# Mutating a nanobody against bacterial peptide deformylase

The starting design was a nanobody that sat with all three CDR loops against bacterial peptide deformylase, the enzyme that removes the formyl group from newly made proteins.

Target sequence: MSILKILLYPDNRLRNKAEYVNSIDNNTQIIINNLLDTLYYNKGIGLSATQVNIHKKIIVLNIEKEIILINPELIYKSNEKIDYIKEGCLSIPNIFYSVPRYKTIKIKALDRNGNKLIINSKNNYLLSICIQHEIDHLNGKLFIDYLSELKKSIIFRKINKYIKINDINK

Starting nanobody: DVQLQESGGGLVQAGGSLRLSCAASGSFSDFTTVGWWRQAPGKEREFVARISGQFYFDLADSVKGRFTISIDSAENTLALQMNRLKPEDTAVYYCFAKLRREYWGQGTQVTVSS

In silico complex, binder last:
């Protein structure tokens, strides 16, 4: 199945930490392709494997171009942060809030072929925010974790209403 | 595939305004990123403005406070409102859309005279 089920908040599997990818093999390529198909189907800009219950350090992005990140590691973060740009998440539908993110980052990772990849976000603030958002997913962290308990309770009720409307099996 | 067509370019005096529009053969809601890029003579194509994930409105530092990007869902058009134009804004402006593939328009010329 090329379109994977996206876990919805408050599913506890979203809190599972991803494991390091030790080898990039045919199964890894199948996972990447399924993540990309799932991302495109949902018209998203980023998706982490943990969001589809695959506990591997794999991120797919589609902002200006398609980017695959395996074992991403933050190696630089700016002193400045951005806190005015709203984020959304495929696992938290129709919810949008701004949270503090580093303005500029550098990461190292592997591409889908196992080649070393270094990304400097520079003035691409959306890329910076999205990479940080997706790395958080790999650590079981959601962007709403930065919000007050009151806002989180409101979000919880909105998502439960969403789930009820779609009549998802109990 | 998707075809993009820009309109609204032309000649304008410095300090003036122009509104660029882009029509698409498909819905702009089908793309993860839509936007505007420009290319001045002898220069590389550069980012101007984009909308990603329906929410993130990003503008190049050189046009912040002067340009506004928007989508008219009813008309299915991507617009770039350009205010307080400068001669440095003179370029061919390209409509851009991306899901898996990148789609580019043919471009529309904007010329800002002093």
């Amino acid at each position: 199945m090329s379109i994977l089920k996206i876990l919805l908040y408050p599913d506890n599997r979203l809190r599972n930490k991803a494991e390091y990818v030790n080898s990039i093999d045919n199964n890894t390529q199948i996972i990447i392709n399924n993540l990309l198909d799932t991302l495109y189907y949902n018209k998203g800009i980023g998706l982490s494997a943990t969001q589809v219950n695959i506990h591997k350090k794999i991120i797919v992005l589609n902002i200006e171009k398609e980017i695959i990140l395996i074992n991403p590691e933050l190696i630089y973060k700016s002193n400045e942060k951005i806190d005015y740009i709203k984020e959304g998440c495929l696992s938290i539908p129709n919810i949008f809030y701004s949270v503090p993110r580093y303005k500029t980052i550098k990461i190292k990772a592997l591409d889908r072929n196992g080649n070393k990849l270094i990304i400097n976000s520079k003035n691409n603030y959306l890329l910076s925010i999205c990479i940080q958002h997706e790395i958080d997913h790999l650590n079981g962290k959601l962007f709403i974790d930065y919000l007050s308990e009151l806002k989180k309770s409101i979000i919880f009720r909105k998502i439960n209403k969403y789930i009820k409307i779609n009549d998802i099996n109990k | 595939d998707v075809q993009l067509q820009e309109s609204g370019g032309g000649l304008v005096q410095a300090g003036g305004s122009l509104r660029l529009s882009c029509a698409a053969s498909g819905s702009f809601s089908d793309f993860t990123t839509v936007g505007w890029w420009r290319q001045a003579p002898g220069k590389e194509r550069e980012f101007v403005a984009r909308i990603s994930g329906q929410f993130y409105f990003d503008l190049a530092d050189s046009v912040k406070g002067r340009f506004t990007i928007s989508i008219d869902s009813a008309e299915n058009t991507l617009a770039l409102q350009m205010n307080r134009l400068k001669p440095e804004d003179t370029a061919v402006y390209y409509c851009f859309a991306k899901l898996r593939r990148e789609y580019w328009g043919q471009g529309t010329q904007v010329t800002v005279s002093s």

Residues are numbered sequentially along each chain, not by an antibody scheme. CDR1 lay against target K43, N62 and I63, while CDR2 reached target E64, I85, F96, N124 and L126. CDR3 spanned from the target helix bearing D37 and Y40 to N62, E64 and K65. Nothing here was measured: every structure was computed, and every effect on binding was a prediction drawn from the modelled interface.

## Design 1: T32K, K98N and R100M

Binder T32 and K98 both hydrogen-bonded to target N62, the former also touching K43 and the latter E64 and K65. Binder R100 formed a salt bridge with target D37 and leaned on Y40. Replacing all three gave a predicted loss. The nanobody could no longer be placed reliably; removing those polar contacts may explain it, but no single mutation can be blamed.

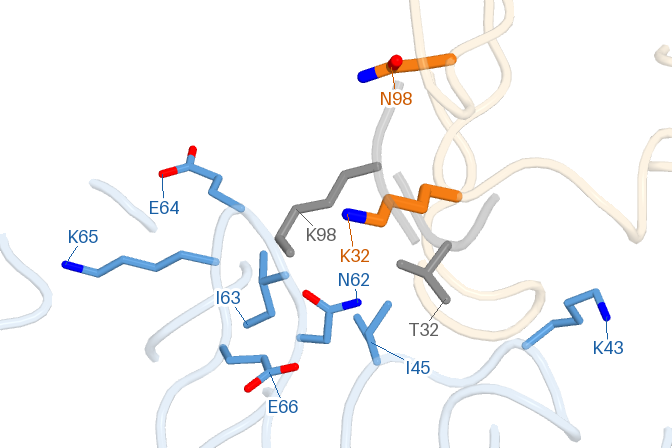
T32K and K98N near target K43, I45 and N62 through E66, with old side chains gray, new ones orange and target residues blue. These views use one predicted model apiece and draw its polar contacts as dashes; some don't hold up in repeat predictions, and the text doesn't count them.

## Design 2: L99I

In CDR3, L99 rested on target Y40 and hydrogen-bonded through its backbone to N62. Isoleucine left predicted binding about level and was not kept. The backbone bond survived and the Y40 contact went, perhaps offset by new interactions from binder K98 to the target E64 backbone and from binder R100 to target E66.

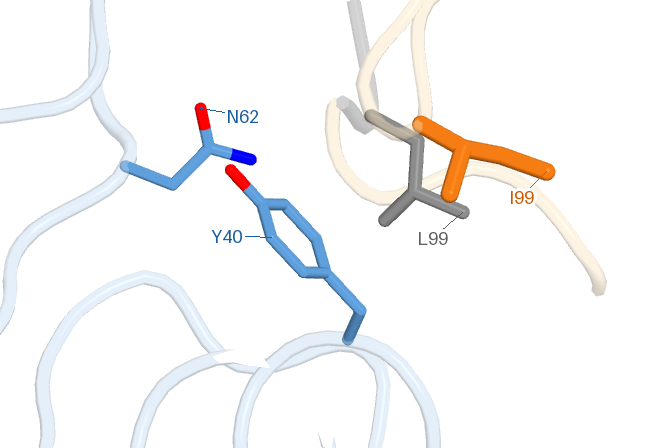
L99I beside target Y40 and N62.

## Design 3: S52T

S52, in CDR2, only grazed target I45, I63 and L126. Threonine brought a large predicted gain and became the running best. It settled against target L126, suggesting that the added methyl group suited this hydrophobic patch.

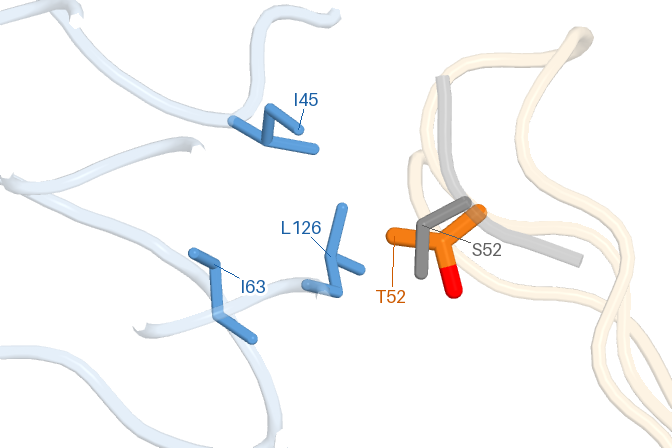
S52T among target I45, I63 and L126.

## Design 4: Y56L

Further along CDR2, Y56 lay across target I85 and L126. The result with leucine was a predicted loss, so tyrosine stayed. The pose shifted, putting leucine against target K86 and binder T52 against I45, apparently a poor exchange for the ring's packing.

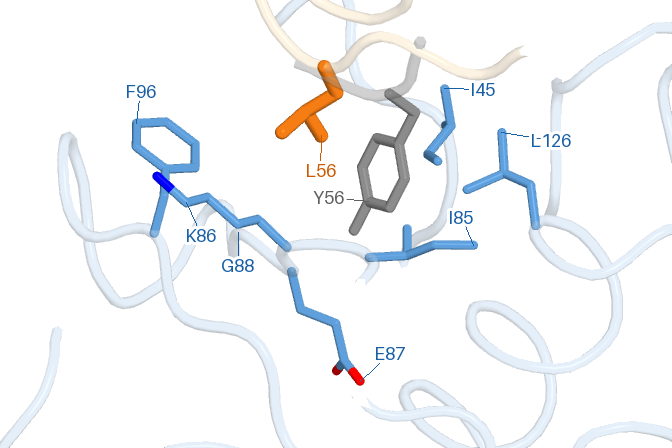
Y56L with target I45, I85 through G88, F96 and L126.

## Design 5: Y56G

This mutation removed the same tyrosine side chain from target I85 and L126 altogether. It produced a predicted gain and was carried forward. Glycine scarcely met target K86, but the nanobody shifted: its R50 gained contacts with target N124 and L126, and its T32 traded the N62 hydrogen bond for contact with G44. Binder T52 and F55 left target L126 and F96, respectively. Since leucine had not helped, the likely cause was a rearrangement that glycine allowed, rather than a simple preference for smaller residues.

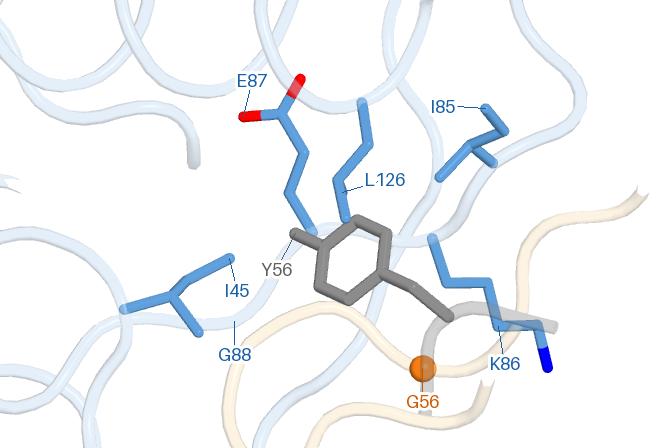
Y56G with target I45, I85 through G88 and L126.

## Design 6: G56K

Lysine replaced the new glycine, which only brushed target K86. A predicted loss followed, and glycine remained. Lysine reached target F96, but restoring a side chain may have disfavored the loop arrangement that glycine permitted.

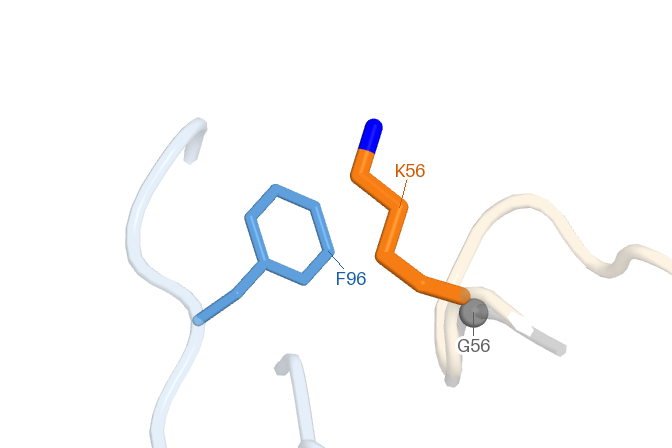
G56K beside target F96.

## Design 7: T32A

Back in CDR1, T32 now sat against target K43 and G44. With alanine came a predicted gain and a new running best. It kept the K43 contact, while binder D58 picked up target L126 and binder L99 reached K43. Threonine had already lost its hydrogen bond, so trimming it probably cost little and let the neighboring loops settle.

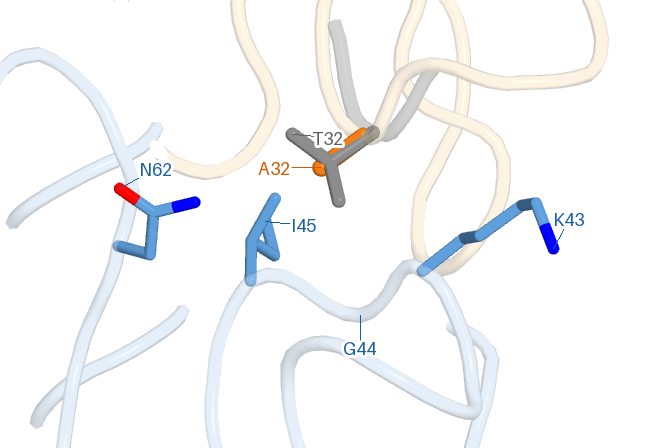
T32A near target K43, G44, I45 and N62.

## Design 8: D30N

By this stage CDR1's D30 made only glancing contact with target K43. Predicted binding hardly moved with asparagine, and aspartate was retained. The contact stayed marginal, suggesting that the negative charge contributed little despite the nearby lysine.

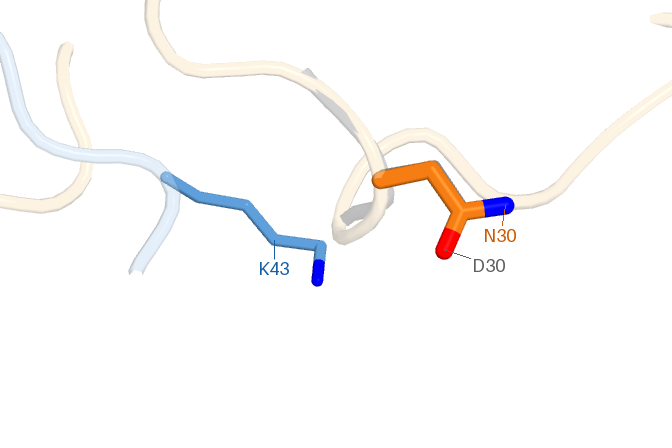
D30N beside target K43.

## Design 9: F55G

In the running best, CDR2's F55 nestled among target I45, E87 and the helix residues L126, I129, C130 and H133. Removing its side chain caused a predicted loss, and the mutation was dropped. Glycine merely skimmed target K86 and F96, and binder A32 left K43. New contacts from binder T52 to target L126 and binder Q54 to L90 apparently could not replace the ring in this largely hydrophobic pocket.

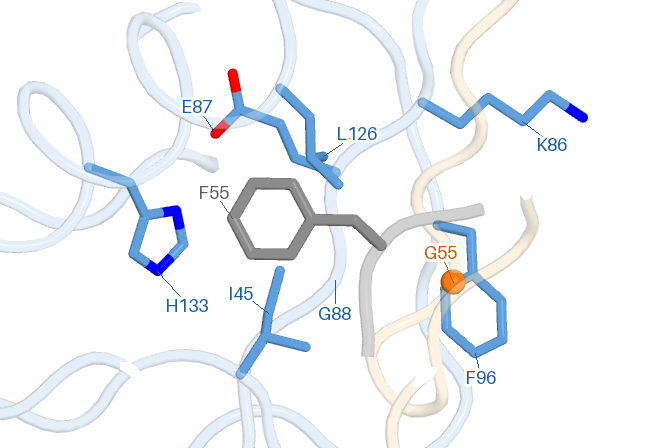
F55G with target I45, K86 through G88, F96, L126 and H133.

## Design 10: S29A

S29 lay in CDR1, just within reach of target K43. Alanine made no appreciable difference to predicted binding and was not adopted. Although binder D30 gained contact with K43, the alanine stayed peripheral, which probably explains the indifference.

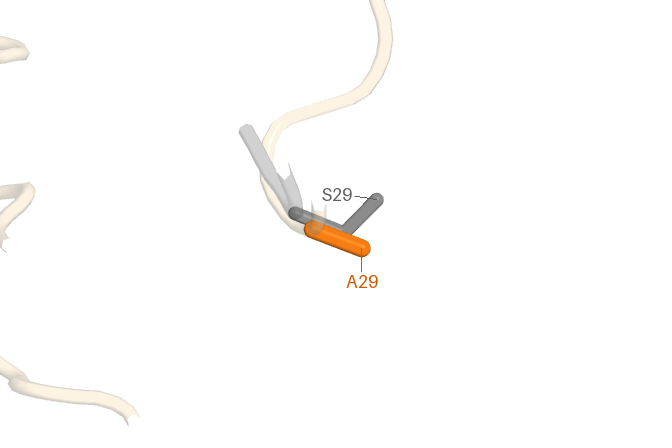
S29A, with no target residue near enough to draw.

## Design 11: Q54K

CDR2's Q54 lay along target G44 and I45, hydrogen-bonded to the backbone of I45 and G46, and paired its own backbone with that of G88. Lysine gave a large predicted loss and was discarded. It found no stable partner; binder F55 also slipped off target I45 and L126 toward F96, and binder A32 left K43. Glutamine's amide can both donate and accept hydrogen bonds, whereas lysine's charged tip only donates, so the mutation probably unmoored the loop.

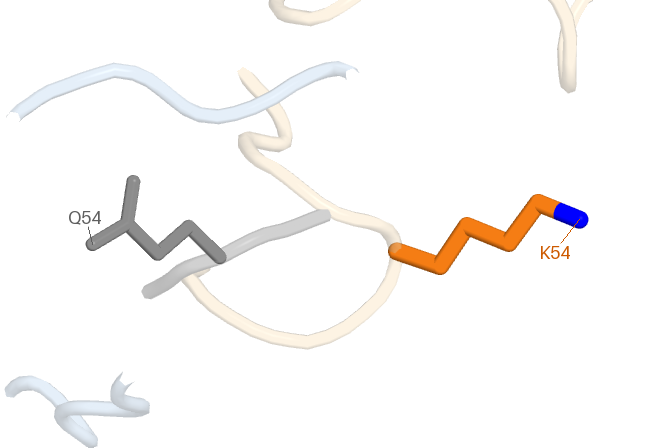
Q54K, with the previous binder superimposed on the new pose and no target residues drawn.

## Design 12: F55I

Isoleucine replaced the binder ring held between target I45, E87 and the helix from L126 to H133. The design showed a predicted loss, leaving the running best unchanged. Isoleucine kept target I45, L126, I129 and C130 but missed E87 and H133, so hydrophobicity without the ring's reach seemed insufficient.

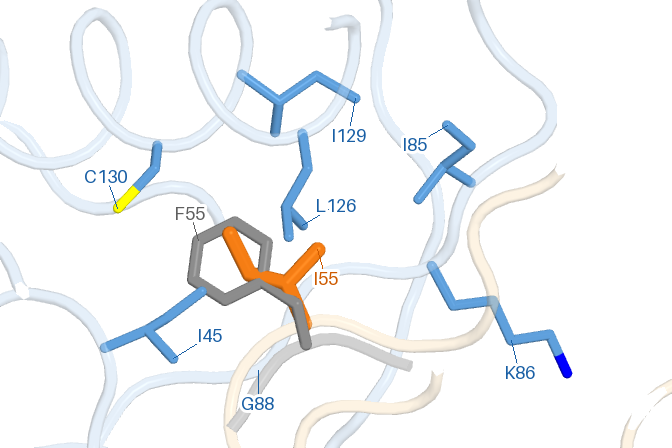
F55I with target I45, I85, K86, G88, L126, I129 and C130.

## Design 13: A32L

Binder A32 touched only target K43. Enlarging it to leucine led to a large predicted loss, so alanine stayed. Leucine contacted target Y40, K43, G44 and N62, but binder L99 lost Y40 and K43, and binder D58 lost L126. The bulkier residue seems to have made its contacts by crowding out CDR3.

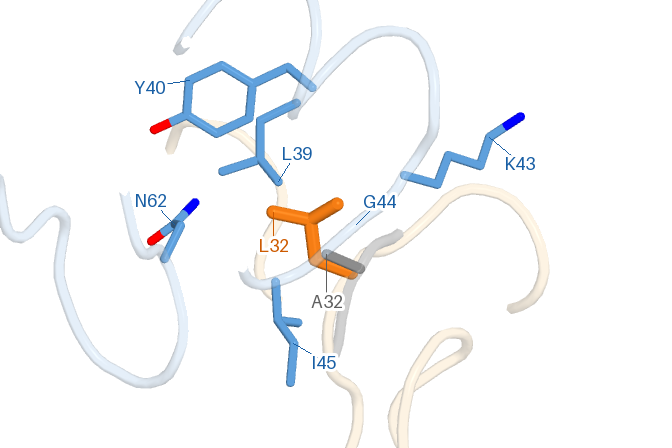
A32L among target L39, Y40, K43 through I45 and N62.

## Design 14: F55W

Tryptophan put a larger ring where binder F55 met target I45, E87, L126, I129, C130 and H133. The outcome was a predicted loss, and phenylalanine was kept. Tryptophan preserved those contacts and added packing and a hydrogen bond at the target G88 backbone. As with glycine and isoleucine here, binder Q54 gained target L90 while binder A32 lost K43. The contacts alone do not clearly explain the result.

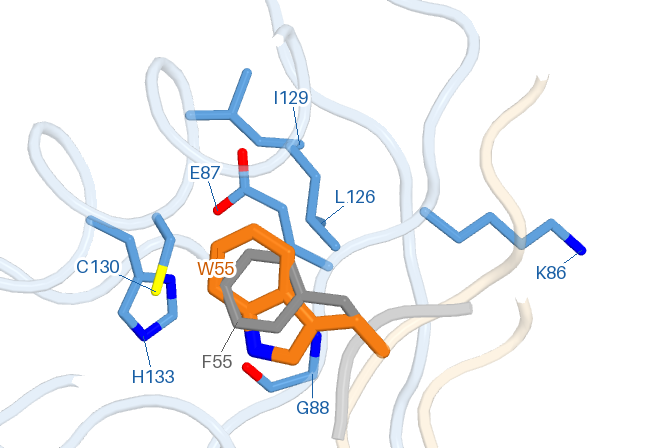
F55W with target K86 through G88, L126, I129, C130 and H133.

## Design 15: G53Q, F57P and E102S

G53 and F57 in CDR2 and E102 in CDR3 made only faint contact with target F96, I85 and E64, respectively. Together the mutations yielded a predicted gain and became the running best. Glutamine lay against target K43, proline still just brushed I85, and serine had no lasting contact. Binder F55 added target G88, and binder D58 moved from L126 to I85. New packing, a stiffer loop or less repulsion near target E64 could each have contributed, but no mutation was tested alone.

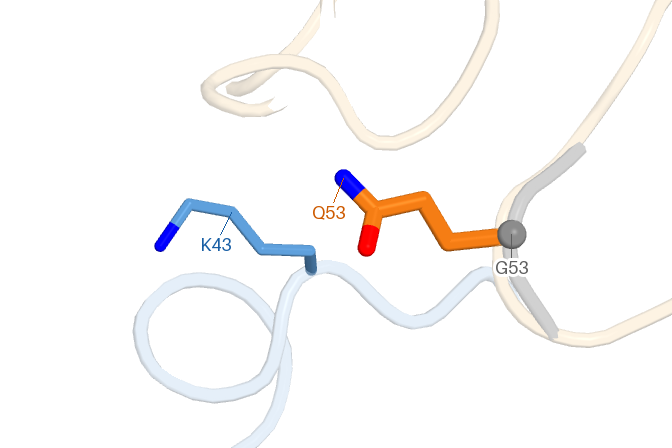
G53Q beside target K43.

## Design 16: F55Y

Tyrosine added a hydroxyl to binder F55, whose pocket now comprised target I45, E87, G88, L126, I129, C130 and H133. Predicted binding was essentially unchanged, and phenylalanine remained. Tyrosine kept most of the packing, gave up G88 and hydrogen-bonded to H133. Taken with the other substitutions here, this suggested a pocket best matched by a single aromatic ring.

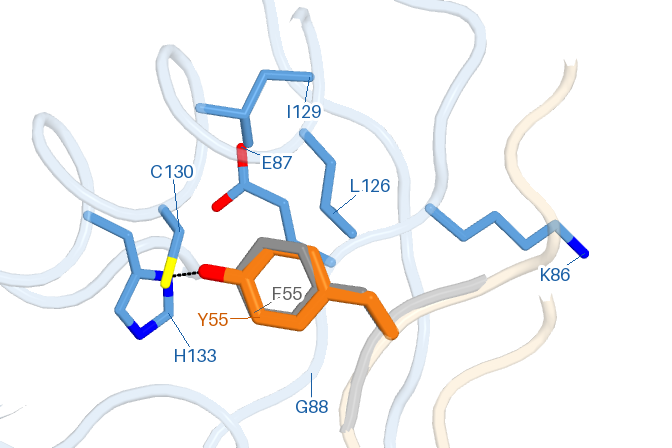
F55Y with target K86 through G88, L126, I129, C130 and H133.

## The final design: T32A, S52T, G53Q, Y56G, F57P and E102S

Design 15 was the best overall, with a large predicted gain over the start and a confidently modelled interface.

Final nanobody: DVQLQESGGGLVQAGGSLRLSCAASGSFSDFATVGWWRQAPGKEREFVARITQQFGPDLADSVKGRFTISIDSAENTLALQMNRLKPEDTAVYYCFAKLRRSYWGQGTQVTVSS

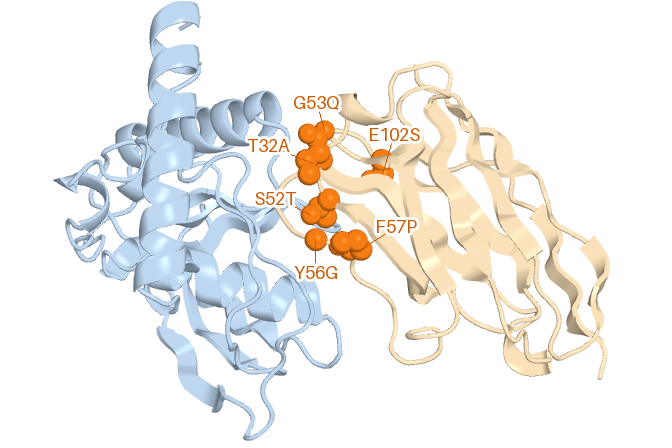
The whole final complex, with the target pale blue, the binder pale orange and side chains that differ from the start as orange spheres.

## What this target wants from a binder

The predictions favored an interface centered on CDR2: glutamine at 54 to hydrogen-bond to the target backbone at I45 and G46, and phenylalanine or tyrosine at 55 to fill the pocket between target I45 and the L126 helix. They also favored threonine at 52, which ended against target I45, and glycine at 56, whose backbone finally paired with that of target K86. In CDR1, alanine at 32 appeared to leave CDR3 room.

Around that center, binder R50 and R100 formed salt bridges with target E64 and D37, while binder K98 and L99 hydrogen-bonded to target N62. Framework residues D61 and K64 met target Y125 and Y84. Most of these supporting contacts were never tested individually, and modest changes at binder positions 29, 30 and 99 mattered little.

The predictions argued most strongly against lysine at binder position 54 and a bulky leucine at 32. They also disfavored leucine or lysine at 56 and glycine, isoleucine or tryptophan at 55, even where the new side chain touched more of the target.